A tryptophan in a loop, neighbored by a tyrosine and an arginine on nearby strands, was the most distinctive residue of this site. The target was a lactococcin 972 family bacteriocin from Streptosporangiaceae, and the binder was a nanobody, numbered sequentially along its chain. All structures and binding effects here, however plausible, were computed rather than measured.

Target sequence: MARNLLRVLLPALAAGAIVAGGGTAALADGPTEGSVVLDAPGGGVTTLEVKNVGGGQWHYGTSLTEGFSNYYHERNCHGSSAVSGRNYVQDYDVPRLQWSRAGVWRDGKATIEAYWRNTC

Starting nanobody: EVQLVESGGGLVQAGGSLRLSCVASGIISSLDYMAWYRQPPGNERDWVATILGRAVAYADSVKGRFTVSRDNAKNTLYLQMNSLEPEDTATYYCWDIDRDIWGQGTLVTVSS

A model of the two together, with the target as the first chain:
């Protein structure tokens, strides 16, 4: 499940505000990235959430020992990351029609933050 | 090569139930990360449910009515569909997310 990729600092979290000039969104209305903070560690049951975001499909969740952020896009290169305290995993610049997968070991009792983007 | 075959579709009256099966054949270690999709006539495929390990997520439109389960000994994923509505009419597909393989689909028709 977890992927051991380069450790990097959290990406800049620019809200998905679209350029207002000219009345036309750059590509489409909606964000090009997003994130969620998941609850503190609890029971031993793995959670799973599925969302359609940024024109792709985002799967994220946690277990007692880890969290994950997986993102799939049919049209764009894309990426995902997951963080828990000092632990950080990213899987960026993934070609279209492939899953981006980021799994992170939970850092003590820290929360899990899951992140997606539909750009490279 | 792994292949997926859905079965169990058919004609059913509103309020009825069906159980769909998705059987994997070939060399396979598990059906750990799977989904059900459906394609209503004349429409695009809609997500129905996803299973990852023991966790299952459902589309809001089917929560409480549909249940996903897995039998790894039989290499089979199930979709139990209860309280069927005409809006559930569609071809249902299973998707093996790890292998990016789709089945050929099974047609469910719910009459009023």
């Amino acid at each position: 499940m977890a992927r051991n990729l380069l450790r990097v600092l959290l990406p800049a979290l620019a809200a998905g505000a679209i350029v207002a000039g000219g009345g036309t969104a750059a590509l489409a209305d909606g964000p090009t990235e997003g994130s969620v903070v998941l609850d503190a560690p609890g029971g031993g049951v793995t959670t799973l959430e599925v969302k359609n975001v940024g024109g792709g499909q985002w799967h994220y969740g946690t277990s007692l020992t880890e969290g994950f952020s997986n993102y799939y896009h049919e049209r764009n290169c894309h990426g995902s990351s997951a963080v828990s305290g000092r632990n950080y995993v990213q899987d960026y610049d993934v070609p279209r029609l492939q899953w981006s997968r980021a799994g992170v070991w939970r850092d003590g009792k820290a929360t899990i933050e899951a992140y997606w983007r539909n750009t490279c | 090569e792994v292949q997926l075959v859905e079965s169990g579709g058919g004609l059913v009256q509103a309020g009825g139930s069906l159980r769909l099966s998705c059987v994997a054949s070939g060399i396979i270690s598990s059906l750990d990360y799977m989904a059900w999709y459906r394609q209503p006539p004349g429409n695009e495929r809609d997500w129905v449910a996803t299973i990852l390990g023991r966790a299952v997520a459902y589309a809001d439109s089917v929560k409480g009515r549909f249940t996903v389960s897995r039998d790894n000994a039989k290499n089979t994923l199930y979709l139990q569909m209860n309280s069927l509505e005409p809006e559930d009419t569609a071809t249902y597909y299973c998707w093996d997310i790890d292998r990016d393989i789709w089945g050929q689909g099974t047609l469910v028709t719910v009459s009023s």

In the starting model, the binder's CDR3 met target Trp99, Tyr72 and Arg101, while CDR2 lay against target Leu48, Val50 and Phe68. Between them, CDR1 reached target His59 and Asn70. Each round changed two binder residues in the best design so far and was compared with it.

Round 1, L52I+I97M, was predicted to weaken binding. Binder Leu52 in CDR2 had rested on target Leu48 and Phe68, and Ile97 in CDR3 on target Trp99. Both replacements were hydrophobic, so shape may have mattered, but the variant had no reliable pose to inspect.

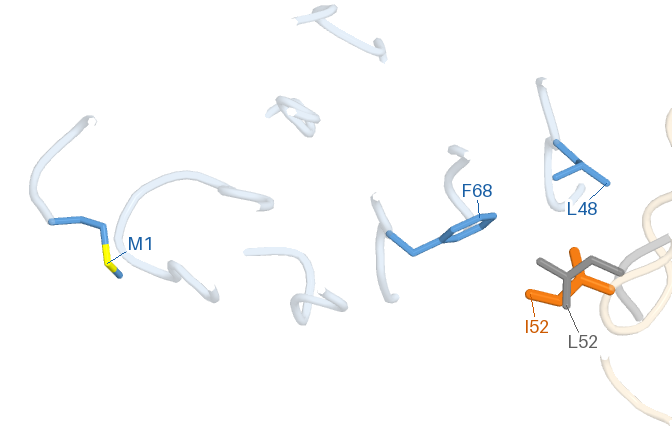
L52I near target Leu48 and Phe68, with the old side chain gray, the new one orange and target residues blue. Only one of the repeated predictions is pictured each time, with dashes for its possible hydrogen bonds; some don't hold up in repeat predictions, and the text doesn't count them.

In round 2, A55H+A57V made the modelled interaction much weaker. In CDR2, Ala55 had grazed target Thr46, Thr47 and Leu48, while Ala57 sat against target Leu48 and Val50. Larger side chains may have crowded this close approach, though no dependable complex emerged to show it.

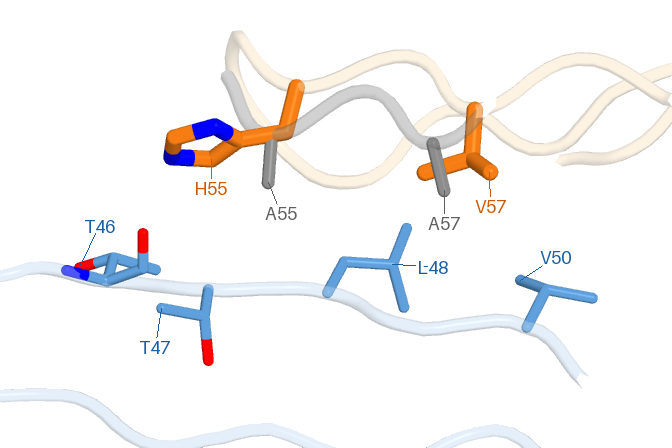
A55H+A57V beside target Thr46, Thr47, Leu48 and Val50.

Round 3 tried Y33R+D100G, which was computed to be strongly unfavorable. Binder Tyr33 in CDR1 had hydrogen-bonded to target His59 and Asn70 and leaned on His59, whereas Asp100 in CDR3 only brushed target Leu97. Arginine can donate hydrogen bonds but lacks the aromatic ring. The variant's placement was uncertain.

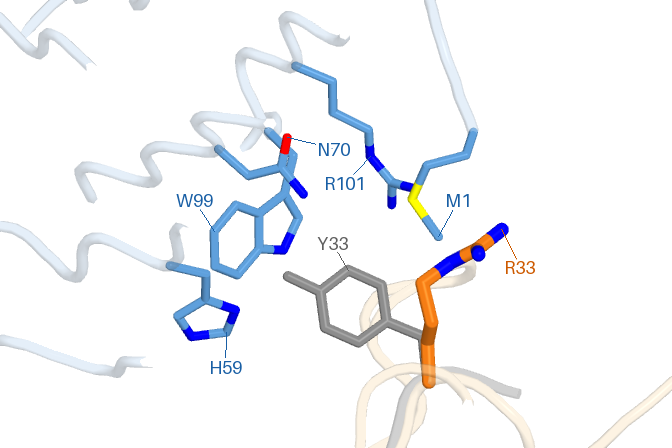
Y33R, laid onto the earlier pose, near target His59, Asn70 and Arg101.

Y33T+A55I, in round 4, was expected to be a far weaker binder. Threonine kept a hydroxyl but was probably too short to reach target His59 and Asn70, and isoleucine added bulk beside target Leu48. Without a trustworthy pose, neither explanation could be checked.

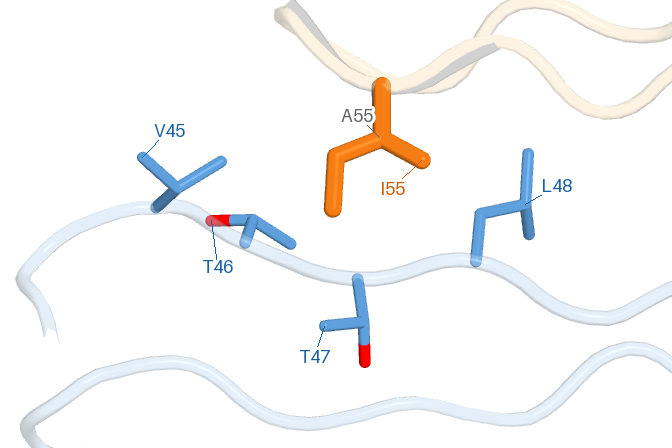
A55I, laid onto the earlier pose, beside target Val45, Thr46, Thr47 and Leu48.

Round 5 combined T50D+A55Y and was predicted to weaken binding greatly. Binder Thr50 in CDR2 had touched target Leu48, a poor neighbor for a charged aspartate, and tyrosine was a big step up from Ala55. Either could have contributed, and the model settled on no clear arrangement.

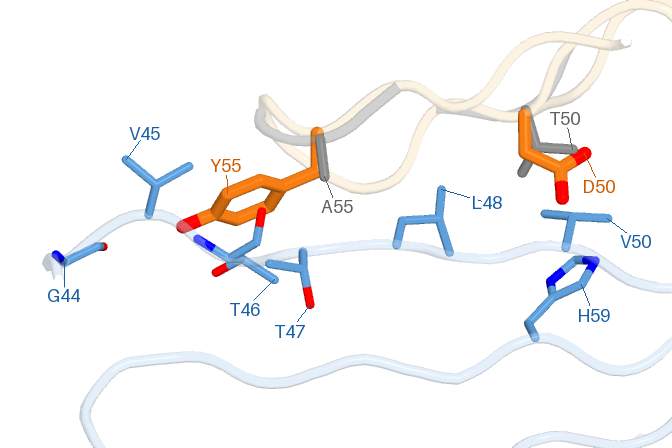
T50D+A55Y, laid onto the earlier pose, near target Thr46, Leu48, Val50 and His59.

With T50N+I97T in round 6, the modelled interaction got much weaker. No convincing pose was found. Both substitutions reduced nonpolar surface, plausibly at a cost where binder Thr50 had met target Leu48 and binder Ile97 had met target Trp99.

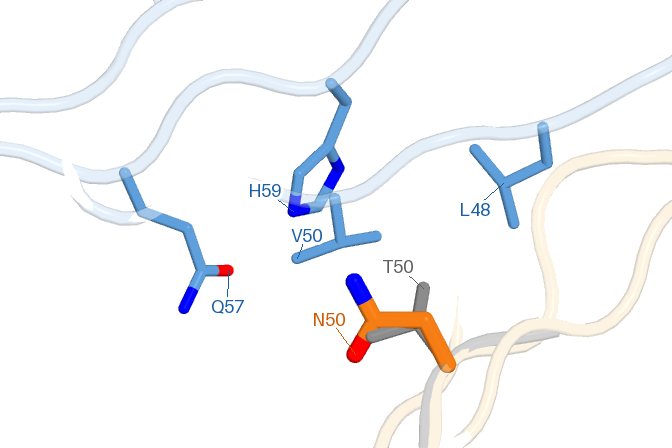
T50N, laid onto the earlier pose, among target Leu48, Val50, Gln57 and His59.

Round 7, D32Q+D100N, was predicted to strengthen binding greatly. The pose shifted, and binder Asn100 hydrogen-bonded to the backbone of target Leu97, which Asp100 had merely skimmed. An amide can donate to a backbone carbonyl, whereas a charged aspartate cannot. Position 32 in CDR1 had no lasting contact before or after, but it also shed a negative charge, so the credit could not be divided. Both substitutions were carried forward.

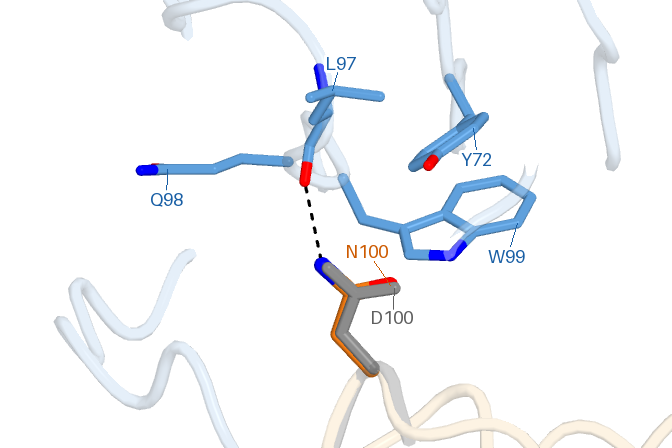
D100N near target Leu97, Gln98 and Trp99, with the old binder laid onto the new pose.

In round 8, S29Y+N100A was computed to be unfavorable. Alanine could not keep the hydrogen bond to target Leu97, and the binder shifted. Neither serine nor tyrosine at CDR1 position 29 held a steady contact, making the lost bond the likelier cause.

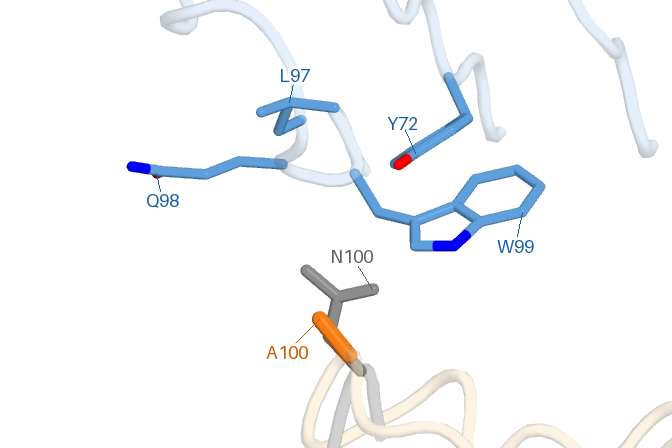
N100A near target Leu97, Gln98 and Trp99.

Round 9 brought Q32W+I97W, expected to be a much weaker binder. The new Trp97 kept contact with target Trp99, reached Asn70 and bonded through its backbone to Arg101, while Trp32 found no stable partner. But the pose moved: binder Tyr33 lost its packing on target His59 and Arg101, binder Trp95 left target Tyr72, and binder Glu44 approached the like-charged target Glu74. The larger ring seemingly gained contacts at its neighbors' expense.

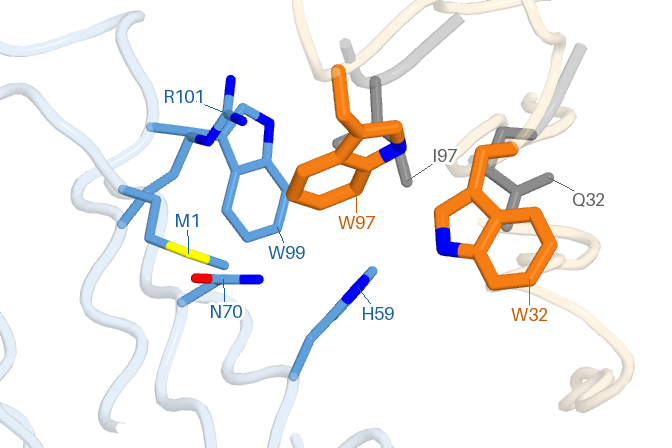
Q32W+I97W with target His59, Asn70, Trp99 and Arg101.

Y33E+R54K, in round 10, was predicted to weaken binding sharply, and gave no credible pose. Binder Tyr33 had by now been resting on target Arg101 as well as His59, and glutamate could not reproduce that flat surface. Arg54 in CDR2 had made no steady contact, so suspicion fell mainly on losing the tyrosine.

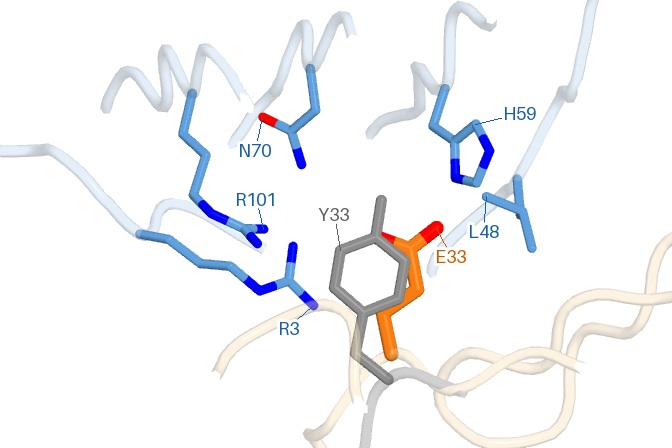
Y33E near target His59, Asn70 and Arg101.

For T50D+D98S in round 11, the modelled interaction became far weaker. Binder Asp50 still touched target Leu48 and gained a hydrogen bond to His59, but Ser98 in CDR3 gave up the salt bridge to target Arg101. In the shifted pose, binder Tyr33 lost its bond to target His59 and its packing on His59 and Arg101. New contacts from binder Tyr33, Tyr37 and Trp47 to target Phe68, Trp99 and His59, respectively, apparently did not compensate.

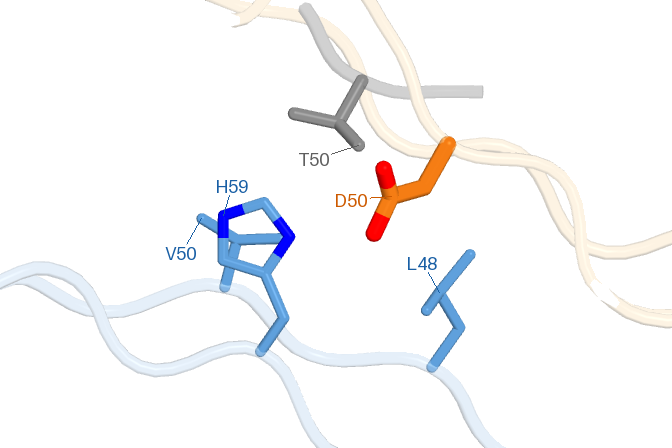
T50D beside target Leu48, Val50 and His59.

Round 12, A57Y+D98R, was computed to be highly unfavorable. Arginine put a positive charge where binder Asp98 had paired with target Arg101, and tyrosine needed far more room than Ala57 beside target Leu48. Repulsion and crowding were both plausible, but the pose was unresolved.

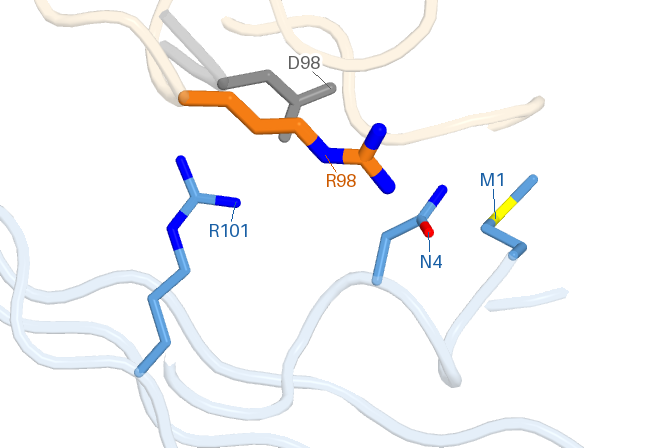
D98R, laid onto the earlier pose, near target Arg101.

Round 13 tested L52V+A57I, which was expected to be a far weaker binder. Valine shortened the binder side chain that had reached target Leu48 and Phe68, while isoleucine enlarged the one beside Leu48. No firm pose resulted, hinting that hydrophobicity alone was not enough on this patch.

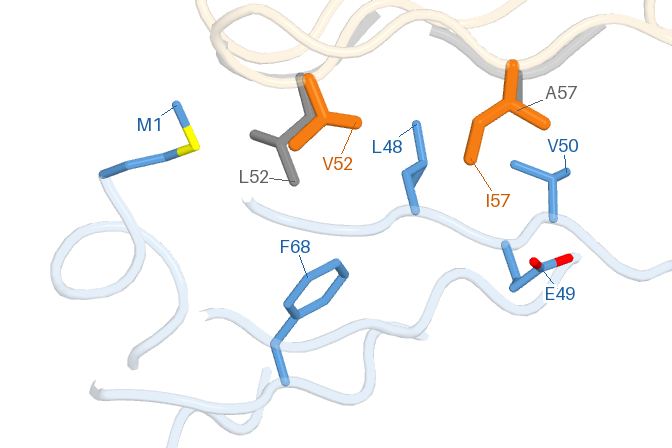
L52V+A57I, laid onto the earlier pose, near target Leu48, Val50 and Phe68.

In round 14, Y33T+D98Y was predicted to weaken binding severely. The pair removed two of the binder's partners for target Arg101, the Tyr33 ring and the Asp98 charge, along with the hydroxyl that had reached target His59 and Asn70. The variant could not be placed reliably.

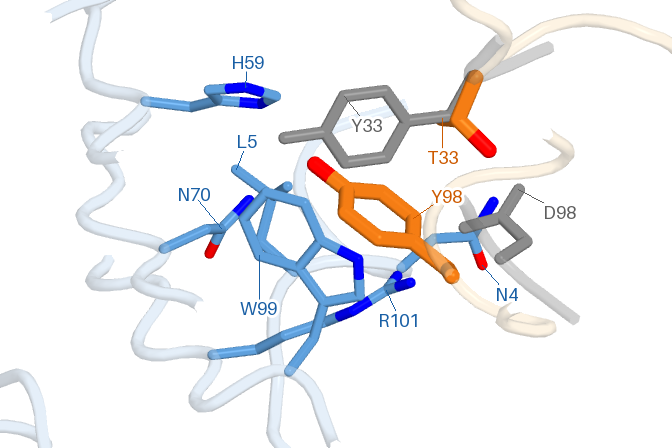
Y33T+D98Y, laid onto the earlier pose, near target His59, Asn70 and Arg101.

T50V+I101L, in round 15, made the modelled interaction stronger. Valine has threonine's shape with a methyl in place of the hydroxyl, and it extended the contact from target Leu48 to target Val50 and His59. As the pose adjusted, framework Asp46 hydrogen-bonded to target Asn52 and binder Ala55 settled against target Leu48. Binder position 101 in CDR3 had no steady contact either way, so valine was the likelier contributor. Both substitutions were kept.

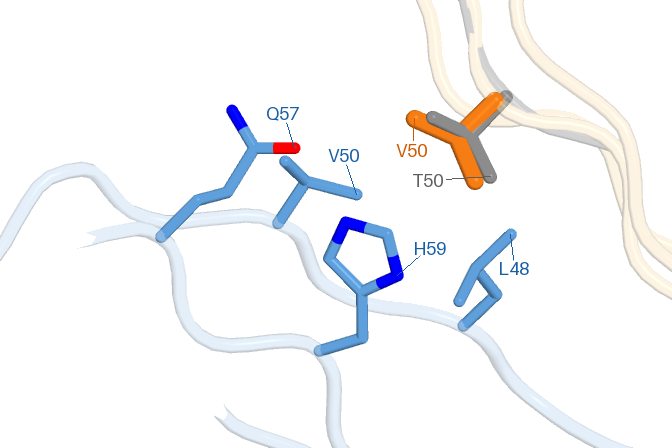
T50V among target Leu48, Val50, Gln57 and His59.

Round 16, Y33Q+W95M, was computed to be strongly unfavorable. Binder Gln33 kept the hydrogen bond to target Asn70 but lost His59 and Arg101, and Met95 in CDR3 held target Trp99 but not Tyr72. Binder Asn100 traded its bond to the target's Leu97 backbone for one to Trp99, amid other small rearrangements. Each flexible chain seemed to do only part of an aromatic ring's job.

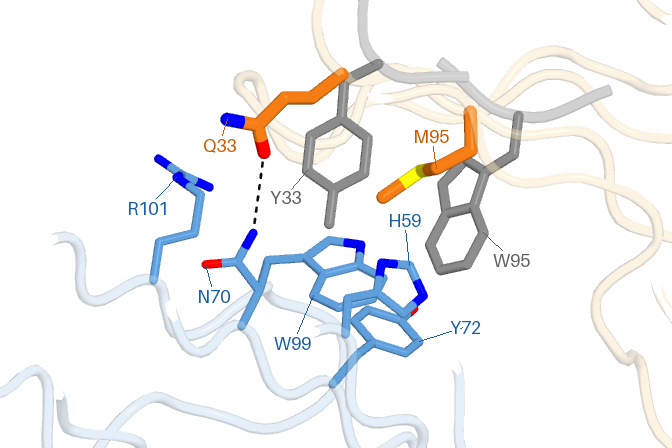
Y33Q+W95M with target His59, Asn70, Tyr72, Trp99 and Arg101.

The best design overall came from round 15 and carried D32Q+T50V+D100N+I101L. It was expected to be a much stronger binder than the start, and its interface was modelled with confidence.

Final nanobody: EVQLVESGGGLVQAGGSLRLSCVASGIISSLQYMAWYRQPPGNERDWVAVILGRAVAYADSVKGRFTVSRDNAKNTLYLQMNSLEPEDTATYYCWDIDRNLWGQGTLVTVSS

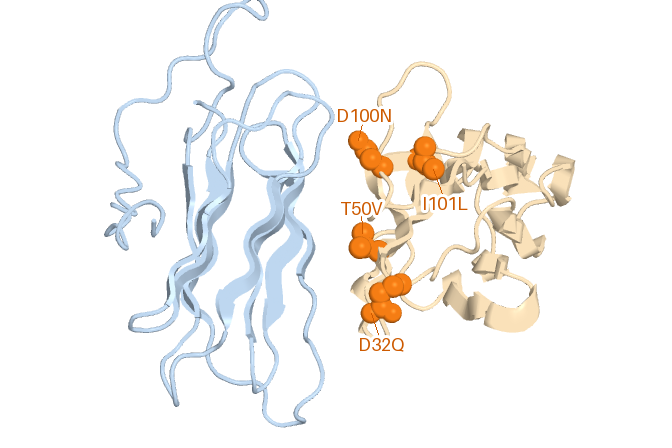
The final complex, with the target pale blue, the binder pale orange and side chains that differ from the start as orange spheres.

Since substitutions always came in pairs, preferences at single positions remained inferences. The predictions favored binder Tyr33, with its ring on target His59 and Arg101 and its hydrogen bonds to His59 and Asn70. In CDR3 they favored Trp95 spanning target Tyr72 and Trp99, a compact hydrophobic Ile97 on Trp99, an acidic Asp98 opposite Arg101, and an amide at 100 for the Leu97 backbone.

Against target Leu48, Val50 and Phe68, they favored closely fitted nonpolar CDR2 residues: valine at 50, leucine at 52 and alanines at 55 and 57. Framework Tyr37, Asp46 and Trp47, never varied, completed the interface at target Gln57, Asn52 and Val50. The predictions argued against replacing Tyr33 or Trp95, removing or reversing the charge at 98, reshaping Leu52 or Ile97, placing aspartate or asparagine at 50, and adding bulk at 55 or 57.